Student: The target is mycothiol acetyltransferase from Pseudomonadota: MSDYEVRPATMRDAKAVAEVHALAAKAAYEGILPEEELRVLAPASREAKWREAIEFSEPQVQVAVLDGEIVGFVGFDRSRDPKTPSTTGEIWAIYVKPEHWGKGIGVALWDAAREGLEEEGCTTVTVWVPIRNDRAMRFHELAGFKREMKTAKTTALGTVRVEEIRLKRSVA

The starting binder is: GAYEEAFEMIDNGASEDEIYDFLRDNFGERIADVFRVVYRRAMARYPDSQDRKEYGLRKLRKWLEKQRAAQ

Computed backbone of the complex, before any changes:
């Protein structure tokens, strides 16, 4: 039995969303990135971006709440990839605080995103995942995403460049 | 009220300029500018101009729903 709730973000959630984002990114890259580059992931550098996203619903943001604390979020919308059809959705971000991994929160956030993408009229959904992020790769593969071959690209993450690949599945 | 009129404009497929003018006049220049930014941000992403318009209108609807709920 889960005691968490998933609901749309409000603008009051922006700081907490930025903090989850920073904690999850730090956990993923600790020991890989130098400390100064981890500092670029600080909450303040992301709070304004998430406040704007929540106000405009771009991406749409849902939060997972446990005992009054925001412990995860998902940002989803139509794909950001150039020249894609309006029926292609994208998970722009999905993160859960490391101390709350393994509790089904990521699945609940994905389910909320899938419902929202269906409402947008999307029939497919994509996500860009760093190839070396084994947890994220496993999560999305278990959620039914498959790697799109030949989509690998190098993307900036702060001052570090990472290799990502696009994963895809039907929304249904 | 202004919210119901805005929703009708969205449902009837009003032009970008018509919606901009309505928002400016009823909700202020800031939200009209936000709407324009969202529409223009979509231009490089979507190949079909109707999809771009529909995207912008859906974002406007979500913003309006939030504003009404906050009253």
């Amino acid at each position: 039995m889960s005691d968490y709730e998933v609901r749309p973000a409000t603008m009051r959630d922006a700081k907490a969303v930025a903090e989850v984002h920073a904690l999850a990114a730090k956990a993923a890259y600790e020991g890989i990135l130098p400390e100064e580059e981890l500092r670029v992931l600080a909450p303040a550098s992301r709070e304004a971006k998430w406040r704007e996203a929540i106000e405009f619903s771009e991406p749409q943001v849902q939060v997972a709440v446990l005992d009054g604390e925001i412990v995860g979020f998902v940002g989803f919308d139509r794909s950001r990839d150039p020249k894609t059809p309006s029926t292609t959705g994208e998970i722009w971000a999905i993160y859960v605080k490391p101390e709350h991994w393994g509790k089904g929160i990521g699945v609940a956030l994905w389910d909320a995103a899938r419902e929202g993408l269906e409402e947008e009229g999307c029939t497919t959904v994509t996500v860009w995942v760093p190839i070396r992020n084994d947890r994220a790769m496993r999560f999305h593969e278990l959620a039914g995403f498959k790697r799109e071959m030949k989509t690998a690209k190098t993307t900036a993450l702060g001052t570090v460049r990472v290799e990502e690949i696009r994963l895809k599945r039907s929304v249904a | 009220g202004a919210y119901e009129e805005a929703f009708e404009m969205i449902d009837n497929g009003a032009s970008e300029d018509e919606i901009y003018d309505f928002l400016r006049d009823n909700f202020g220049e800031r939200i009209a500018d936000v709407f324009r930014v969202v529409y223009r941000r979509a231009m490089a992403r979507y190949p079909d101009s109707q999809d771009r318009k529909e995207y912008g209108l859906r974002k406007l609807r979500k913003w309006l729903e939030k504003q009404r709920a906050a009253q």

Tutor: Every outcome here is a prediction, drawn from structures that are themselves modeled rather than measured.

Student: Binder R41, on helix 3, forms salt bridges with target E52 and E58. Does R41→M strengthen predicted binding?

Tutor: No, it gets weaker, and the model cannot place the binder reliably. That acidic pair probably needs a positive partner. The starting design remains our reference, the best so far.

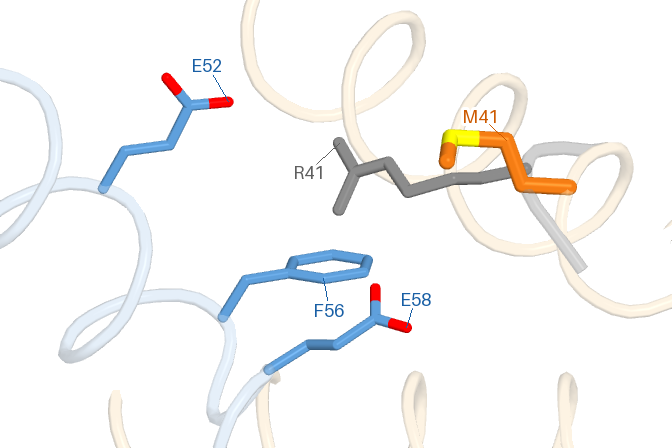
R41→M near target E52, F56 and E58, with the old side chain gray, the new one orange and target residues blue. These views use one predicted model apiece and draw its polar contacts as dashes; only those that persist from model to model count as bonds in the text.

Student: Binder V34 rests against target F56. Say we introduce V34→M: gain, loss or no real change?

Tutor: No real change is predicted. Methionine meets the same ring, apparently gaining nothing from its length, so valine stays.

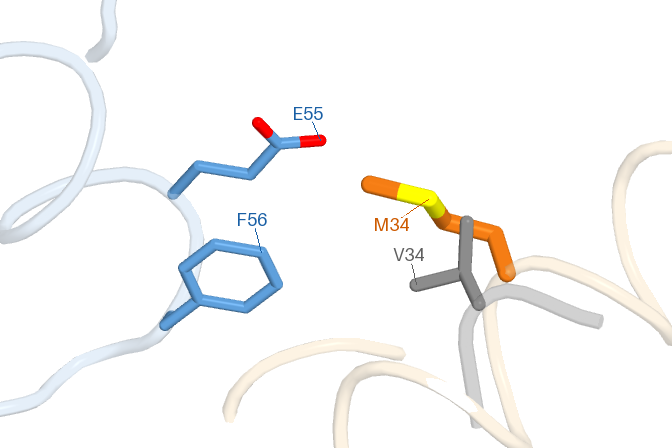
V34→M beside target E55 and F56.

Student: On binder helix 4, D51 hydrogen-bonds to target S86, while K59 pairs with target D77 and bonds to the S57 backbone. Does binding rise after D51→T/K59→F?

Tutor: No, predicted binding falls, with no dependable docking. Losing lysine's charge is a plausible cause, but either mutation could be responsible.

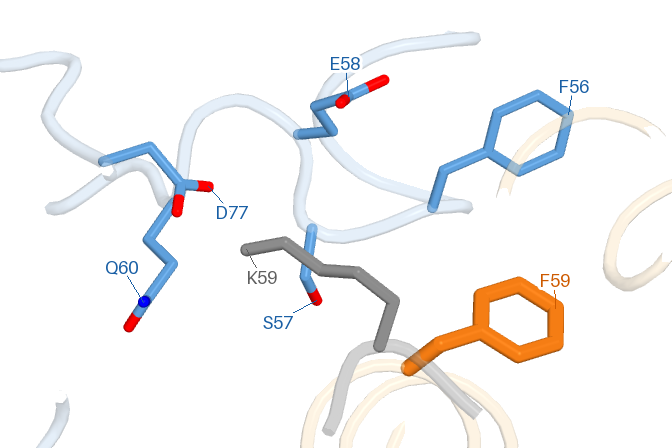
K59→F on the earlier pose, near target S57 and D77.

Student: Binder E54 grazes target R78, K62 contacts target S57, Q60 and E120, and K66 bonds to target I54 and S57. Does E54→F/K62→R/K66→A strengthen binding?

Tutor: No, modeled binding stays about the same, and the reference stands. The binder shifts and its R62 adds a salt bridge to target E119, but A66 loses lysine's hydrogen bonds. Gains and losses may cancel.

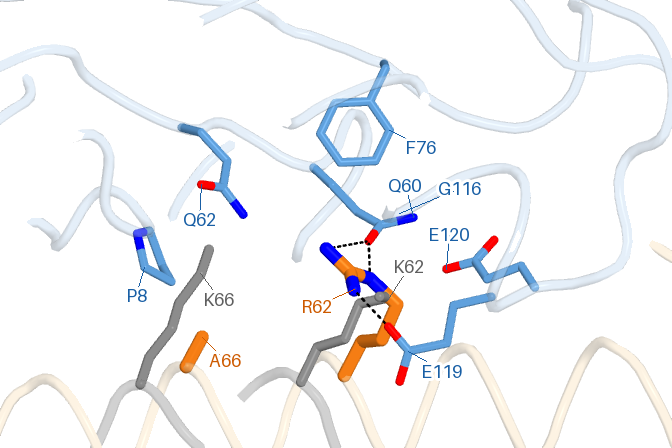
K62→R/K66→A near target P8, Q60, E119 and E120.

Student: Binder R52 and L60, on helix 4, have no lasting target contact. What would R52→S/L60→A bring?

Tutor: A predicted gain, making this the reference. Neither new residue engages the target, but binder Y46 gains contacts with target R78 and S79, and binder D51 pairs with that arginine, while some other contacts lapse. The benefit seems indirect.

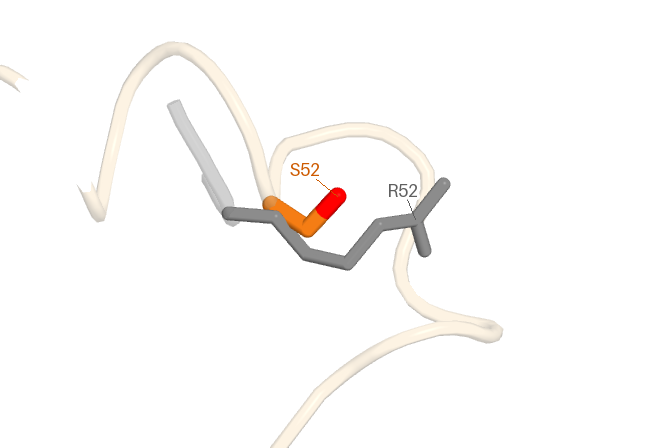
R52→S, with no target residue close enough to show.

Student: Binder A42 brushes target E58, Y46 bonds to the target backbone at R78 and S79, and K59 pairs with target D77. Does binding rise with A42→I/Y46→F/K59→H?

Tutor: No, it is predicted to fall. Phenylalanine lacks the hydroxyl for those backbone bonds, and histidine drops the salt bridge. Either loss could matter.

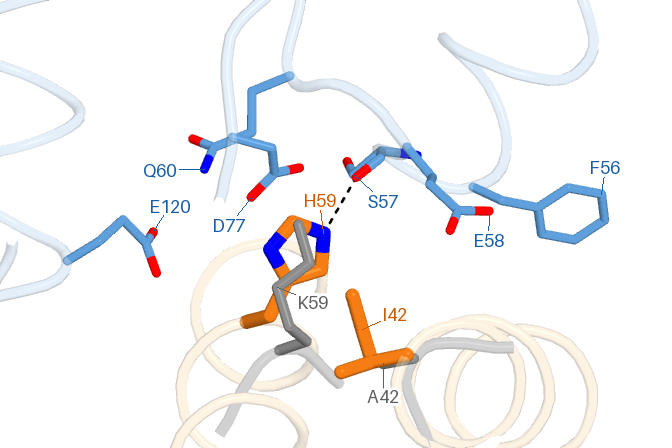
K59→H and A42→I near target S57, E58, Q60 and D77.

Student: Binder R45 contacts target E58 and W92, Y55 contacts target D77 and R78, and R58 skims target S86 and E120. Does R45→L/Y55→I/R58→K strengthen binding?

Tutor: No, predicted binding gets far weaker, and no convincing complex emerges. Leucine and isoleucine cannot supply the old polar contacts, which may explain it.

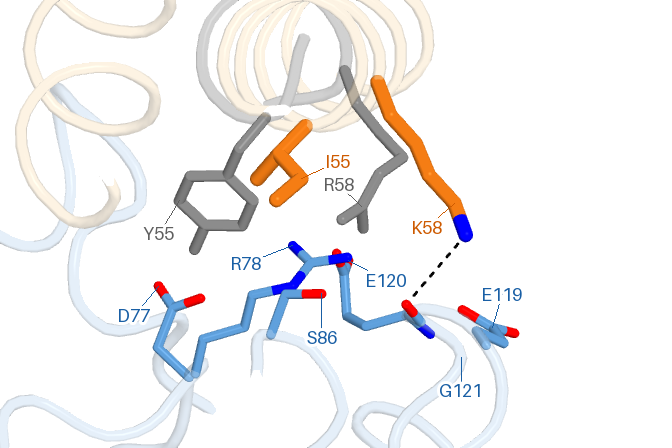
Y55→I and R58→K near target D77, R78 and E120.

Student: Binder Y55 hydrogen-bonds to target D77 and lies against target R78. Suppose we make Y55→E alone: gain, loss or neither?

Tutor: A predicted loss. The glutamate forms a salt bridge with target R78, but the D77 bond goes, as do binder Y46's bonds to the target backbone. One new charge pair apparently cannot replace that network.

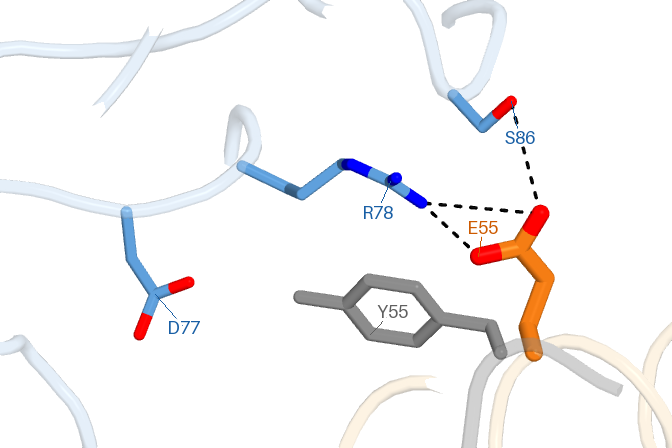
Y55→E among target D77, R78 and S86.

Student: Binder V34 touches target F56, and binder R58 just reaches target S86 and E120. Does binding rise after V34→M/R58→E?

Tutor: No, computed binding falls. Methionine keeps its contact and is neutral alone in the earlier round, so suspicion falls on the new glutamate, probably repelled by nearby target E120.

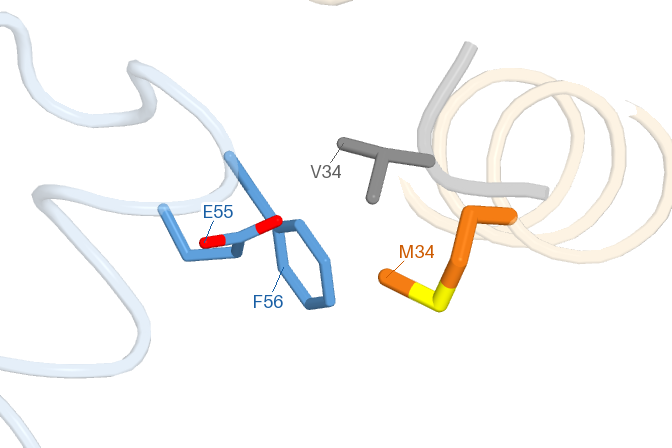
V34→M next to target E55 and F56.

Student: Binder Y46 both packs against and hydrogen-bonds to target R78 and S79. Does Y46→W strengthen binding?

Tutor: No, it weakens in the prediction. Tryptophan keeps the packing without the backbone bonds, suggesting that a large ring is not enough.

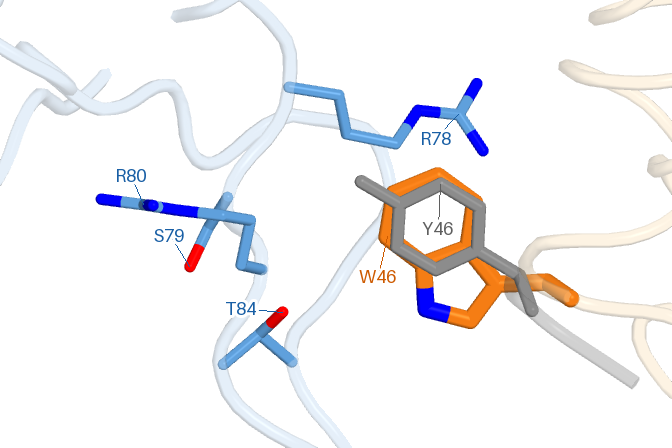
Y46→W beside target R78, S79 and R80.

Student: Binder R45 pairs with target E58, Y46 holds target R78 and S79, and S49 bonds to target R78. What comes of R45→N/Y46→D/S49→V?

Tutor: A large predicted loss, with the binder's placement uncertain. Removing a positive charge and adding a negative one probably suits this acidic surface poorly, though the mutations cannot be separated.

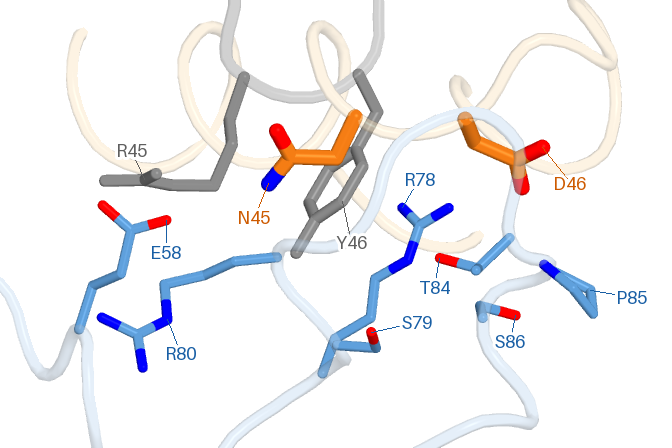
Y46→D and R45→N near target E58, R78, S79 and R80.

Student: Binder R45 bridges to target E58 and leans on target W92. Does binding rise with R45→E alone?

Tutor: No, predicted binding falls steeply, and the model finds no trustworthy arrangement. Reversing the charge likely turns attraction to target E58 into repulsion.

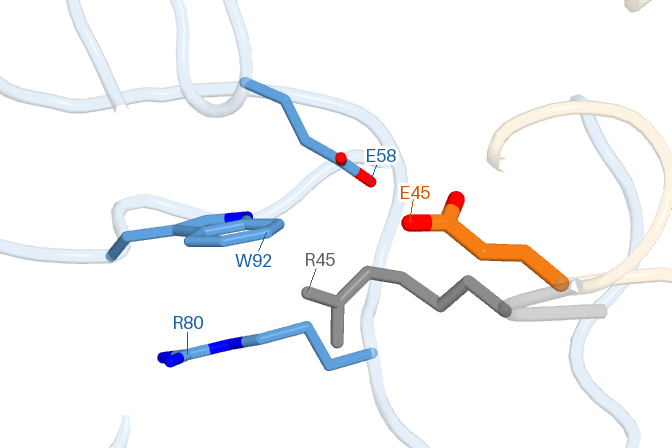
R45→E near target E58, R80 and W92.

Student: Back to binder Y46 and its bonds to the target backbone at R78 and S79. Does Y46→H strengthen binding?

Tutor: Yes, predicted binding strengthens, and this becomes the reference. Histidine still lies against target R78 and, unlike phenylalanine or tryptophan, bonds to the S79 backbone. A compact polar ring may suit this loop, though the contacts don't show why it beats tyrosine.

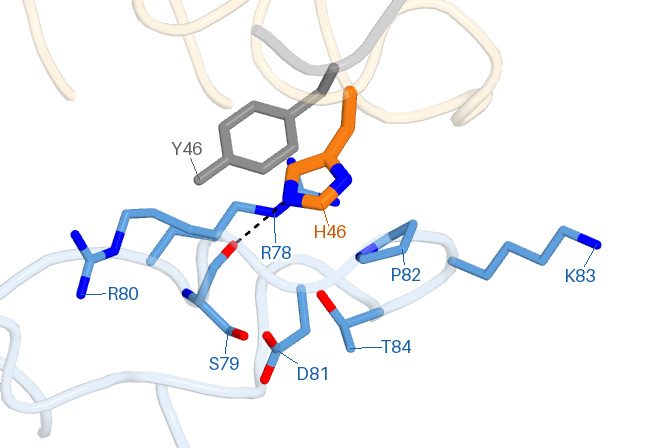
Y46→H alongside target R78, S79, R80 and D81.

Student: Binder V38 touches target F56, D51 contacts target R78 and S86, and Y55 meets those two and target D77. Say we make V38→L/D51→K/Y55→Q: gain, loss or no change?

Tutor: A large predicted loss. All three still touch the target, but the binder shifts, losing the salt bridges from its position 51 to target R78 and from its R41 to target E52. The altered seating may be to blame.

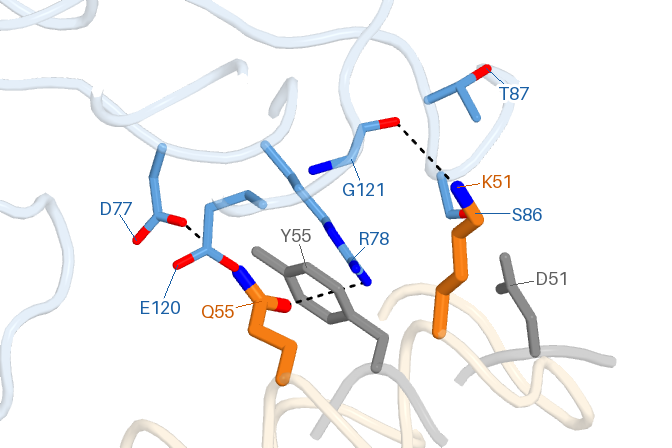
Y55→Q and D51→K near target D77, R78, S86 and T87.

Student: Binder loop residue P47 has no steady partner, S49 grazes target R78, and K62 pairs with target E119 and E120. Does binding rise after P47→G/S49→I/K62→Y?

Tutor: Yes, it rises in the model, and all three carry forward. Tyrosine packs against target S57 and E120 and hydrogen-bonds to the latter, while binder H46 gains a bond to target D81. Tyrosine's fit may help, but the other two could act indirectly.

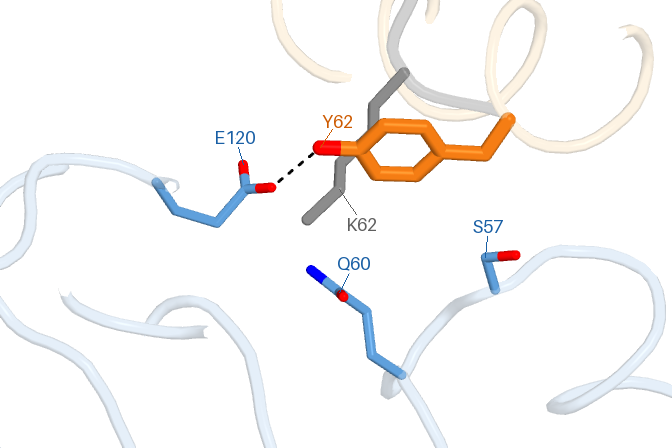
K62→Y beside target S57, Q60 and E120.

Student: Binder R45 now contacts target E58, R80 and K83, while K66 bonds to target I54, E55 and S57. Does R45→V/K66→R strengthen binding?

Tutor: No, predicted binding gets far weaker. The new arginine bonds to target A9 and S57, but valine loses the salt bridge and hardly reaches the target loop. That is the likelier cause, since every variant lacking binder R45 fares badly.

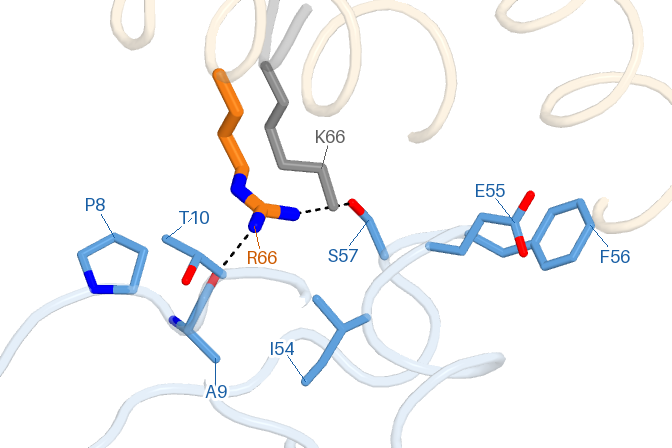
K66→R near target A9, I54, E55 and S57.

Student: Binder L23, I31 and E54, on helices 2, 3 and 4, make no sustained target contact. Gain, loss or no change for L23→V/I31→A/E54→L?

Tutor: A predicted gain, giving a new reference. The replacements also stay off the target, but binder R30 now settles against target F56. The helices may pack differently, though the contacts leave the cause unclear.

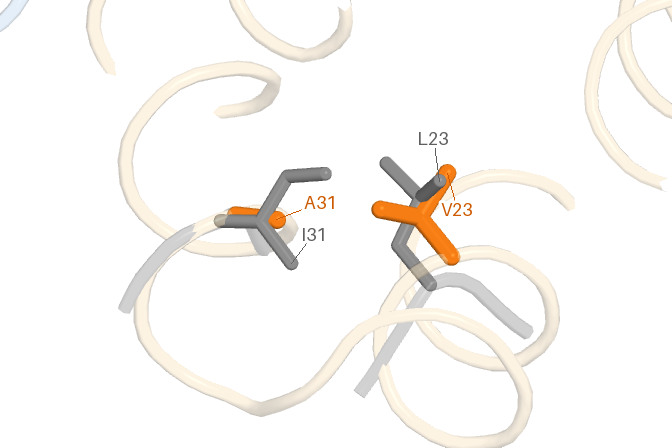
L23→V and I31→A, with no target residue near enough to draw.

Student: Binder R30 lies against target F56 and forms a salt bridge with target E55. Does binding rise after R30→V?

Tutor: No, it is predicted to fall sharply. Valine only brushes target E55, and binder V38 loses its contact with target F56. Arginine's reach and charge probably secure this edge.

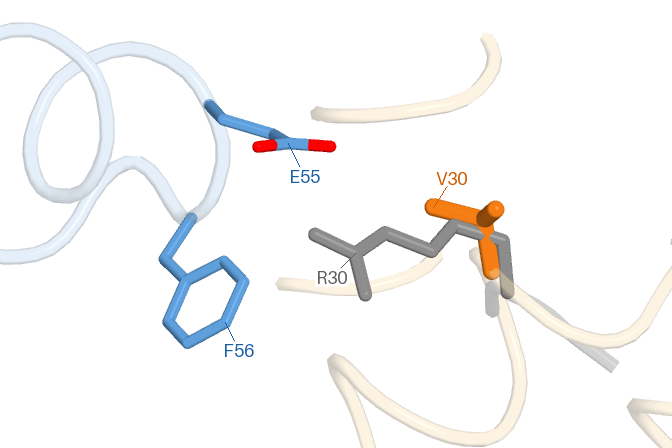
R30→V beside target E55 and F56.

Student: Which design is best overall?

Tutor: The one carrying L23→V/I31→A/Y46→H/P47→G/S49→I/R52→S/E54→L/L60→A/K62→Y has a confidently modeled interface and is predicted to bind far better than the start: GAYEEAFEMIDNGASEDEIYDFVRDNFGERAADVFRVVYRRAMARHGDIQDSKLYGLRKARYWLEKQRAAQ

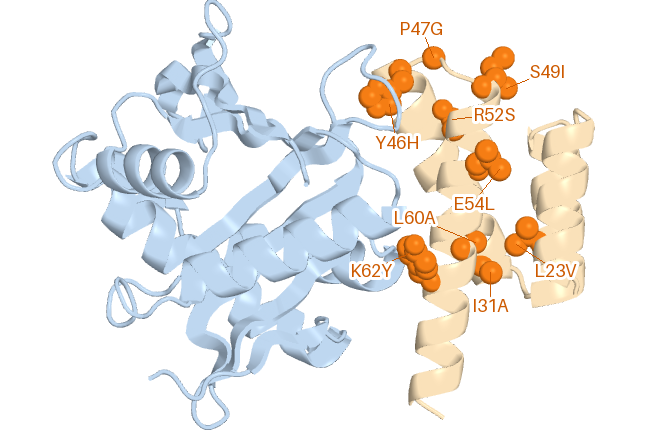
The final complex, with the target pale blue, the binder pale orange and side chains that differ from the start as orange spheres.

Student: What does this target want from a binder?

Tutor: The predictions favor long, positive side chains facing its acidic residues. The clearest cases are on binder helix 3: R30 for target E55, R41 for target E52 and E58, and R45 for target E58. Binder valines 34, 37 and 38 provide hydrophobic cover for target F56, and position 46 does best with a small polar ring that bonds to the target backbone.

On binder helix 4, they favor Y55 against target E58, D77 and R78. With less direct evidence, they also favor binder K59 facing target D77, and binder R58 and Y62 facing target E120. Mutations away from the interface can help too.

They argue against removing the helix 3 arginines, placing acids at binder positions 45, 55 or 58, and trading the hydrogen bonding at position 46 for bulk.